# Changes to an antibody Fv at its modelled interface with EthD

The starting design was an antibody Fv directed at EthD, the ethyl tert-butyl ether degradation protein from Pseudomonadota.

Target: MEKIATGATHDDPTVTFYVIYTGGPDARFDRNWYVDHHLPLVMKSWSKYGLESVAALFRSGEQNGTQVICECNFRDMAAVHAAFDSPEAAAVMADVIHFTELMPQRLRVVPI

Starting design: VH: QVQLVQSGAEVKKPGSSVKVSCKASGYTFDDYPINWVRQAPGQGLEWMGRVHTDDGATDYAEKFKKRVTITADKSTSTAYMELSSLRSEDTAVYYCARIDFFDLNSDYWGQGTLVTVSS VL: EIVLTQSPDFQSVTPKEKVTITCSANSAIDFVYWYQQKPDQSPKLWVHGEGFRASGVPSRFSGSGSGTDFTLTINSLEAEDAATYYCHHYLSGTLTFGGGTKVEIK

All structures and binding outcomes here were computed, with no laboratory measurement behind them. Numbering runs sequentially along each chain. Antibody residues are marked VH or VL, and unmarked residues belong to the target.

The Fv sat on a mostly helical face. From CDR-H3, VH Phe101 and VH Phe102 covered Met93 and its neighbours, with VL Phe31 and VL Phe52 alongside. VH His52 and VL Tyr90 hydrogen-bonded to Asp85, while VH Asp31 and VH Asp100 formed salt bridges with Arg108 and Arg106. Each new design was built on, and compared with, the best so far: the incumbent.

## VH Asn55, VH Glu103, VL Phe90 and VL Arg93

Asparagine in place of VH Asp55, glutamate for VH Asp103, phenylalanine for VL Tyr90 and arginine for VL Gly93 made a design far inferior by the score. It could not be placed reliably on the target.

VH Asp55 had grazed His81, and VH Asp103 had rested on Gln105. In CDR-L3, VL Tyr90 had hydrogen-bonded to Asp85 and the Phe84 backbone, and VL Gly93 had bonded to Asp85 backbone to backbone. Removing the tyrosine hydroxyl and crowding the glycine site may have disrupted this network.

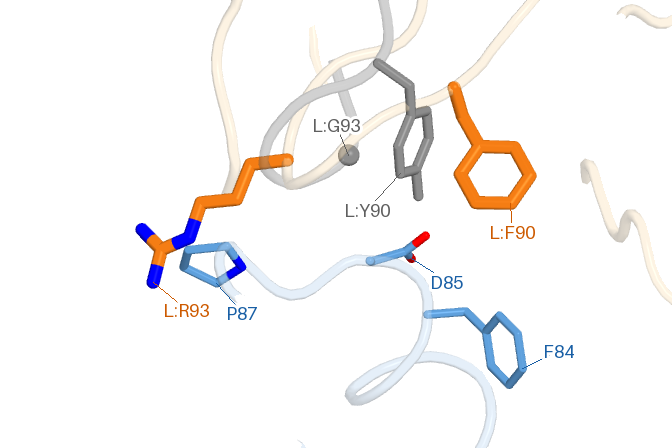
Phenylalanine for VL Tyr90 and arginine for VL Gly93 near Phe84, Asp85 and Pro87, with old side chains gray, new ones orange and target residues blue. Here and below, any dashes link polar atoms that lie close in one sampled model; the description keeps to bonds found in a majority of the models.

## VL Tyr30, VL Trp52 and VL Ala92

With tyrosine in place of VL Asp30, tryptophan for VL Phe52 and alanine for VL Ser92, predicted affinity rose. This design became the incumbent.

In CDR-L1, the tyrosine covered Ala90, Ala91 and Ala94, where aspartate had reached only Ala94. In CDR-L2, the tryptophan kept the contacts with Val96, Ile97, Glu101 and Met103, adding Met93 and a hydrogen bond to the Glu101 backbone. The alanine settled against Pro87, which serine had only brushed. VH Asp100 lost its packing against Arg106, but broader coverage of nonpolar surface plausibly outweighed that.

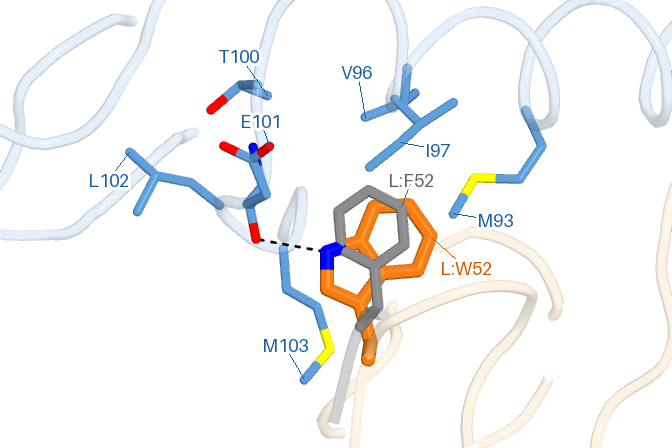
Tryptophan for VL Phe52 beside Met93, Val96, Ile97, Glu101 and Met103.

## VH Tyr52, VH Trp101, VL Val52 and VL Lys90

This design put tyrosine in place of VH His52, tryptophan for VH Phe101, valine for VL Trp52 and lysine for VL Tyr90. It was much less likely to bind, by the model, and yielded no trustworthy pose.

Valine probably could not span the tryptophan's patch, nor lysine reproduce the tyrosine's bonds to Phe84 and Asp85. The VH changes enlarged rings that had fitted against His81 and against Ala89, Ala90 and Met93. No single cause could be identified.

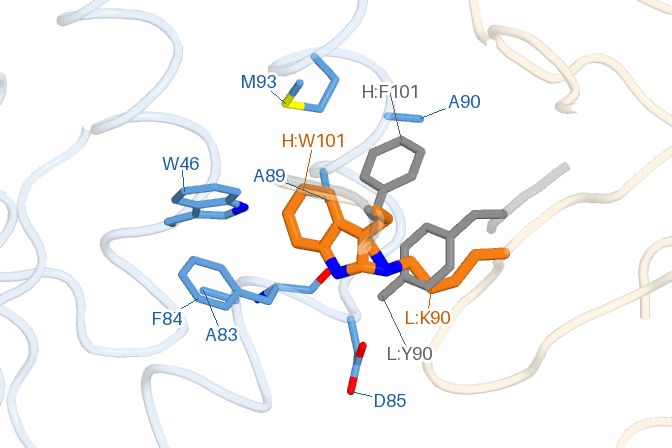
Tryptophan for VH Phe101 and lysine for VL Tyr90 near Phe84, Asp85, Ala89 and Met93.

## VH Glu59 and VH Lys102

Predicted affinity fell sharply with glutamate in place of VH Asp59 and lysine in place of VH Phe102. The binding geometry became uncertain.

VH Phe102 had nestled among Trp46, Phe84, Ala89, Met93 and Arg106. A positive charge would be costly in that largely hydrophobic pocket, especially beside an arginine. Glutamate, meanwhile, preserved a negative charge at a position close to the acidic Asp85.

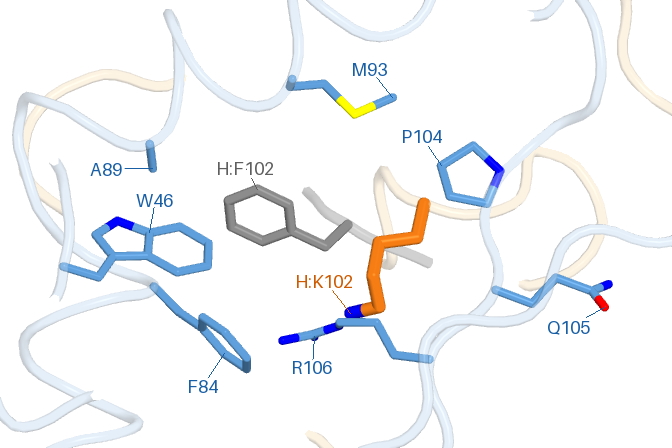
Lysine for VH Phe102, laid onto the earlier pose among Trp46, Phe84, Ala89, Met93 and Arg106.

## VL His91

Histidine in place of VL Leu91 was superior by the score and was carried forward.

Leucine had scarcely reached Pro87, whereas histidine lay against it. Flat rings often stack well on proline, a reasonable explanation for the gain from this lone change.

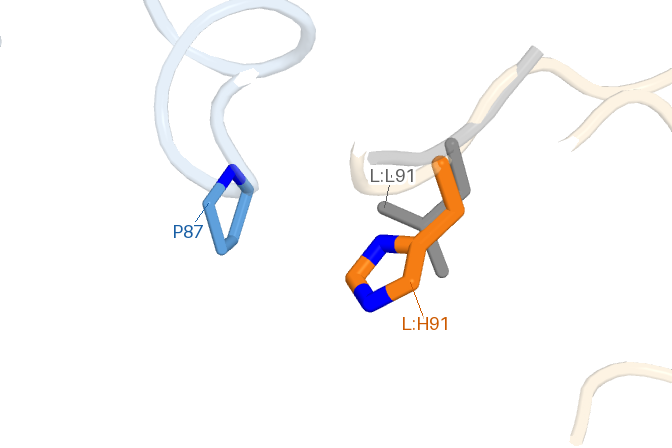
Histidine for VL Leu91 beside Pro87.

## VL Val29

Valine in place of VL Ile29 left predicted affinity about level, and the incumbent stayed.

Neither residue made lasting contact with the target. Trimming a methyl group here apparently mattered little.

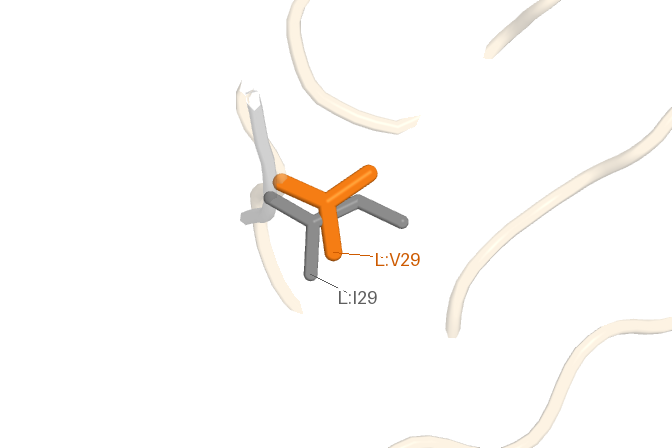
Valine for VL Ile29, with no target residue close enough to draw.

## VH Phe54 and VL Leu50

Phenylalanine in place of VH Asp54, together with leucine for VL Glu50, made the Fv more likely to bind, by the model. Both entered the incumbent.

The phenylalanine, in CDR-H2, kept the contact with Met77 but gave up a hydrogen bond to His81. The leucine packed against Ile97, which glutamate had hardly touched. Each swapped an acid for a hydrophobic group beside a hydrophobic partner, so either could have helped.

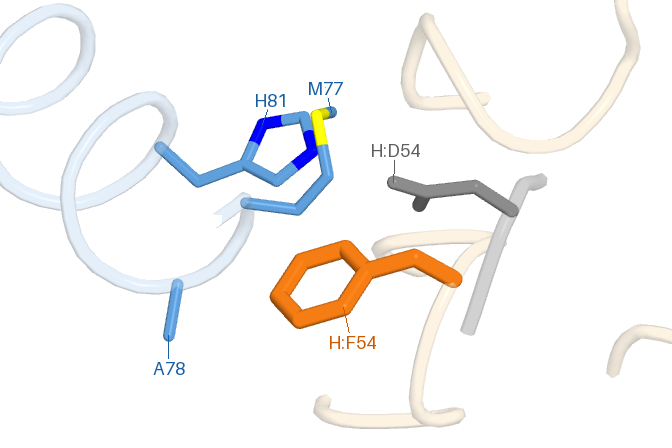
Phenylalanine for VH Asp54 near Met77, Ala78 and His81.

## VL Leu93

With leucine in place of VL Gly93, the design was inferior by the score.

Leucine leaned on Asp85, but the backbone hydrogen bond to that residue disappeared. So did a salt bridge between Asp85 and VH Arg50 in the incumbent. Glycine's lack of a side chain probably allowed the close approach these bonds needed.

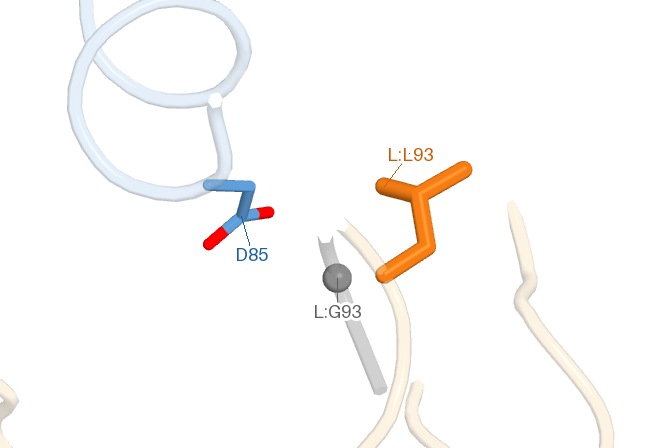
Leucine for VL Gly93 beside Asp85.

## VH Arg52, VH Asp54 and VL Asp30

Arginine went in place of VH His52, and aspartate returned in place of both VH Phe54 and VL Tyr30. Predicted affinity dropped steeply.

Arginine still touched His81 but lost histidine's hydrogen bonds to His81 and Asp85. VL Asp30 reached only Ala90, uncovering Ala91 and Ala94. These losses seemed to outweigh both the bond VH Asp54 regained with His81 and the end of the like-charge approach between VH Asp59 and Asp85.

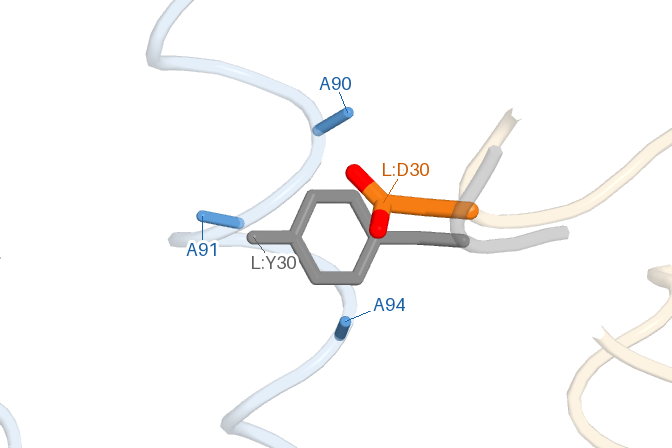
Aspartate for VL Tyr30 beside Ala90, Ala91 and Ala94.

## VH Asp32, VH Asn54, VH Leu101 and VH Met102

Aspartate in place of VH Tyr32, asparagine for VH Phe54, leucine for VH Phe101 and methionine for VH Phe102 left the design less likely to bind, by the model.

Several contacts appeared. The aspartate formed a salt bridge with Arg106, the asparagine traded Met77 for a hydrogen bond to His81, and the leucine met Ala89. Methionine still occupied the Trp46 pocket but no longer touched Arg106, and VL Trp52 slipped off Ile97 and Glu101. The new polar bonds perhaps failed to repay the lost aromatic packing.

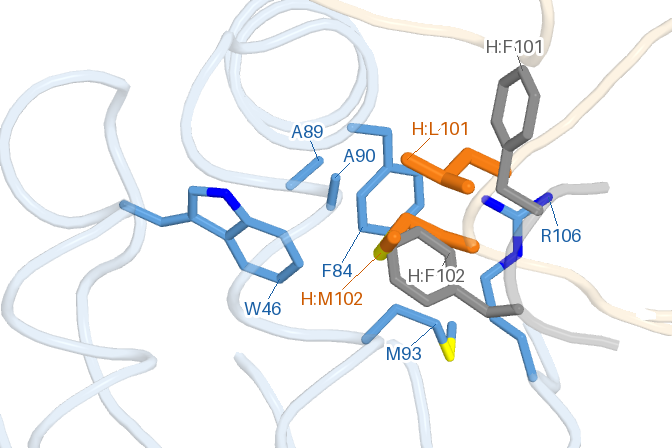
Methionine for VH Phe102 and leucine for VH Phe101 near Trp46, Phe84, Ala89 and Met93.

## VH Tyr54, VL Gly30 and VL Tyr31

Tyrosine in place of VH Phe54, glycine for VL Tyr30 and tyrosine for VL Phe31 proved markedly inferior by the score.

VH Tyr54 stayed on Met77. Glycine, however, abandoned Ala90, Ala91 and Ala94, while VL Tyr31 held Met93 and Ala94 but lost Ala90. VL Trp52 also left Ile97. Thinner coverage of this helix was the likeliest cause.

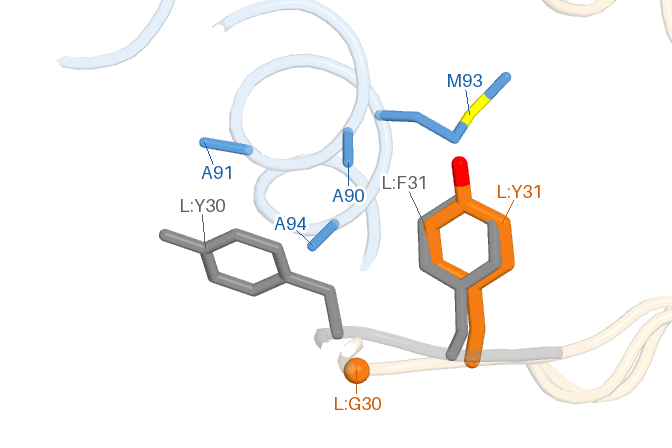
Tyrosine for VL Phe31 and glycine for VL Tyr30 along Ala90, Ala91, Met93 and Ala94.

## VH Tyr103, VL Leu30 and VL Phe50

Putting tyrosine in place of VH Asp103, leucine for VL Tyr30 and phenylalanine for VL Leu50 brought a large fall in predicted affinity.

The leucine kept the alanine contacts, and the phenylalanine added Ala94 to Ile97. Whereas VH Asp103 had rested on Gln105, the tyrosine lay against His81, Phe84 and Asp85, hydrogen-bonding to His81. CDR-H3 appeared to rearrange: VH Phe101 and VH Leu104 found new partners, but VH Phe102 left Trp46 and Phe84, and VH Asp100 lost its salt bridge to Arg106. Dislodging those anchors probably cost more than the new contacts supplied.

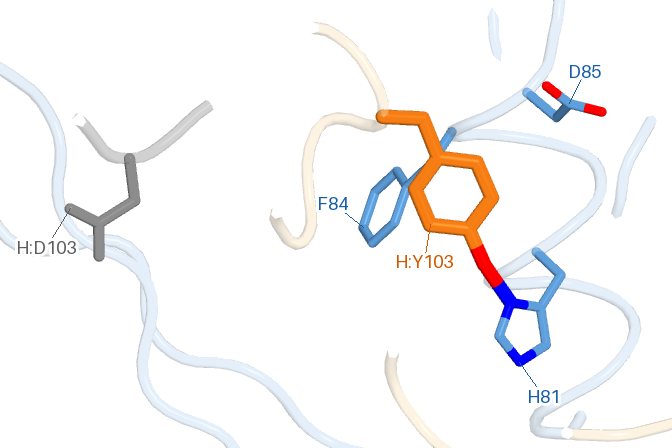
Tyrosine for VH Asp103 near His81, Phe84 and Asp85, with the old binder laid onto the new pose.

## VH Ser33, VH Tyr52, VH Phe104 and VL Ile94

The design with serine in place of VH Pro33, tyrosine for VH His52, phenylalanine for VH Leu104 and isoleucine for VL Thr94 was superior by the score. It replaced the incumbent.

The tyrosine kept the packing on His81 and the hydrogen bond to Asp85, though not the bond to His81. Its earlier appearance in a poorly scoring design had therefore not ruled it out. The phenylalanine lay on Met103 as leucine had, and neither the serine nor the isoleucine steadily touched the target. VH Asp59 no longer crowded Asp85, possibly easing repulsion, but contacts with Gln105 and Ile97 were lost. Overall, the contacts did not clearly explain the gain.

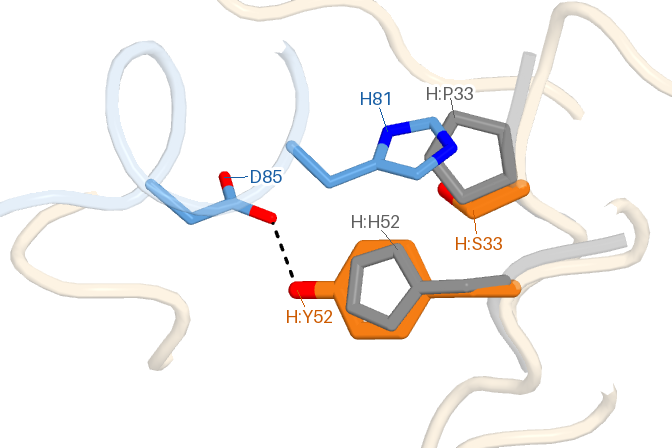
Tyrosine for VH His52 and serine for VH Pro33 near His81 and Asp85.

## VH Ile30, VH Ser31 and VL Leu92

After isoleucine went in place of VH Asp30, serine for VH Asp31 and leucine for VL Ala92, the model found binding far less likely. No dependable pose emerged.

VH Asp30 had only skimmed Met77, but VH Asp31 had packed against it and paired with Arg108, a salt bridge serine cannot form. Leucine may also have been too bulky where alanine met Pro87.

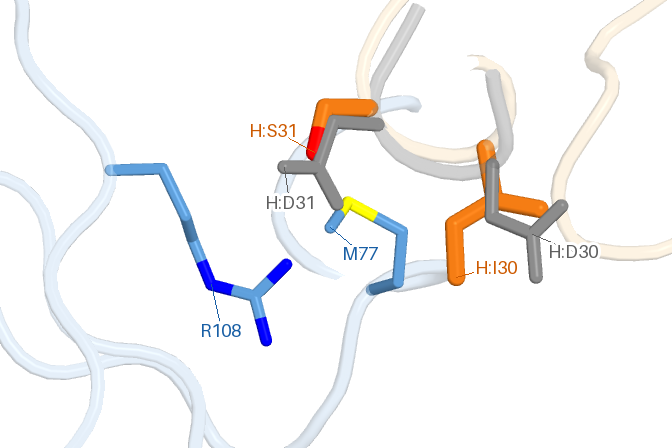
Serine for VH Asp31 and isoleucine for VH Asp30, laid onto the earlier pose near Met77 and Arg108.

## VH Ile50

Isoleucine in place of VH Arg50 sent predicted affinity far down.

The salt bridge with Asp85 vanished, and isoleucine found no stable partner. VL Tyr90 lost its packing on Asp85, VL Gly93 its backbone bond, and VL Ala92 its contact with Pro87. This suggested that the arginine also held CDR-L3 against the target.

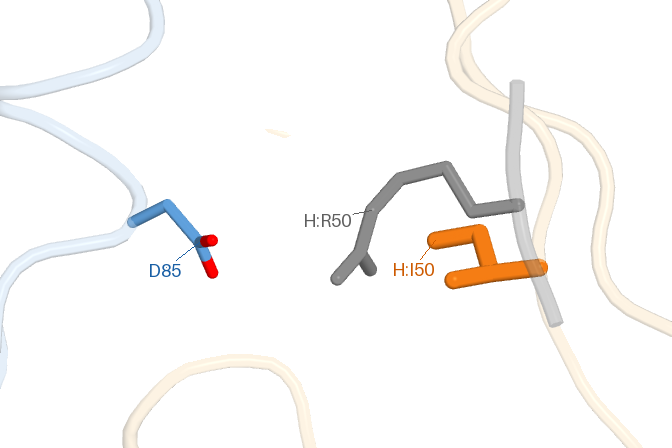
Isoleucine for VH Arg50 near Asp85.

## The best design and what the target wanted

The best design was the incumbent that introduced VH Ser33, VH Tyr52, VH Phe104 and VL Ile94. It also carried VH Phe54, VL Tyr30, VL Leu50, VL Trp52, VL His91 and VL Ala92. It was far superior to the start by the score, with a confidently predicted interface.

Best design: VH: QVQLVQSGAEVKKPGSSVKVSCKASGYTFDDYSINWVRQAPGQGLEWMGRVYTFDGATDYAEKFKKRVTITADKSTSTAYMELSSLRSEDTAVYYCARIDFFDFNSDYWGQGTLVTVSS VL: EIVLTQSPDFQSVTPKEKVTITCSANSAIYFVYWYQQKPDQSPKLWVHGLGWRASGVPSRFSGSGSGTDFTLTINSLEAEDAATYYCHHYHAGILTFGGGTKVEIK

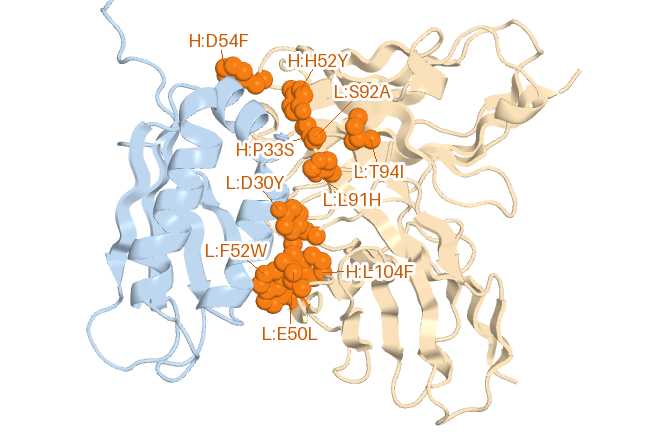
The whole final complex, with the target pale blue, the binder pale orange and side chains that differ from the start as orange spheres.

Around Asp85, the predictions favored a positive charge at VH Arg50, hydrogen-bonding rings at VH Tyr52 and VL Tyr90, and glycine at VL position 93. Next door, Pro87 suited the ring of VL His91 and the small VL Ala92. Single changes directly supported the arginine, glycine and histidine; the other preferences were inferred from grouped changes and contacts.

On the nonpolar surface, the predictions favored large hydrophobic side chains: VH Phe102 in the Trp46 and Phe84 pocket, VH Phe101, VL Tyr30 and VL Phe31 along the alanine-rich helix, and VL Trp52 across Met93, Val96 and Met103. VH Phe54, VH Phe104 and VL Leu50 extended that cover to Met77, Met103 and Ile97. Acids fitted best opposite Arg108 and Arg106, at VH Asp31 and VH Asp100.

The predictions argued against charging the hydrophobic pocket, stripping cover from the helix, disturbing the bonds to Asp85, or adding bulk that displaced VH Phe102.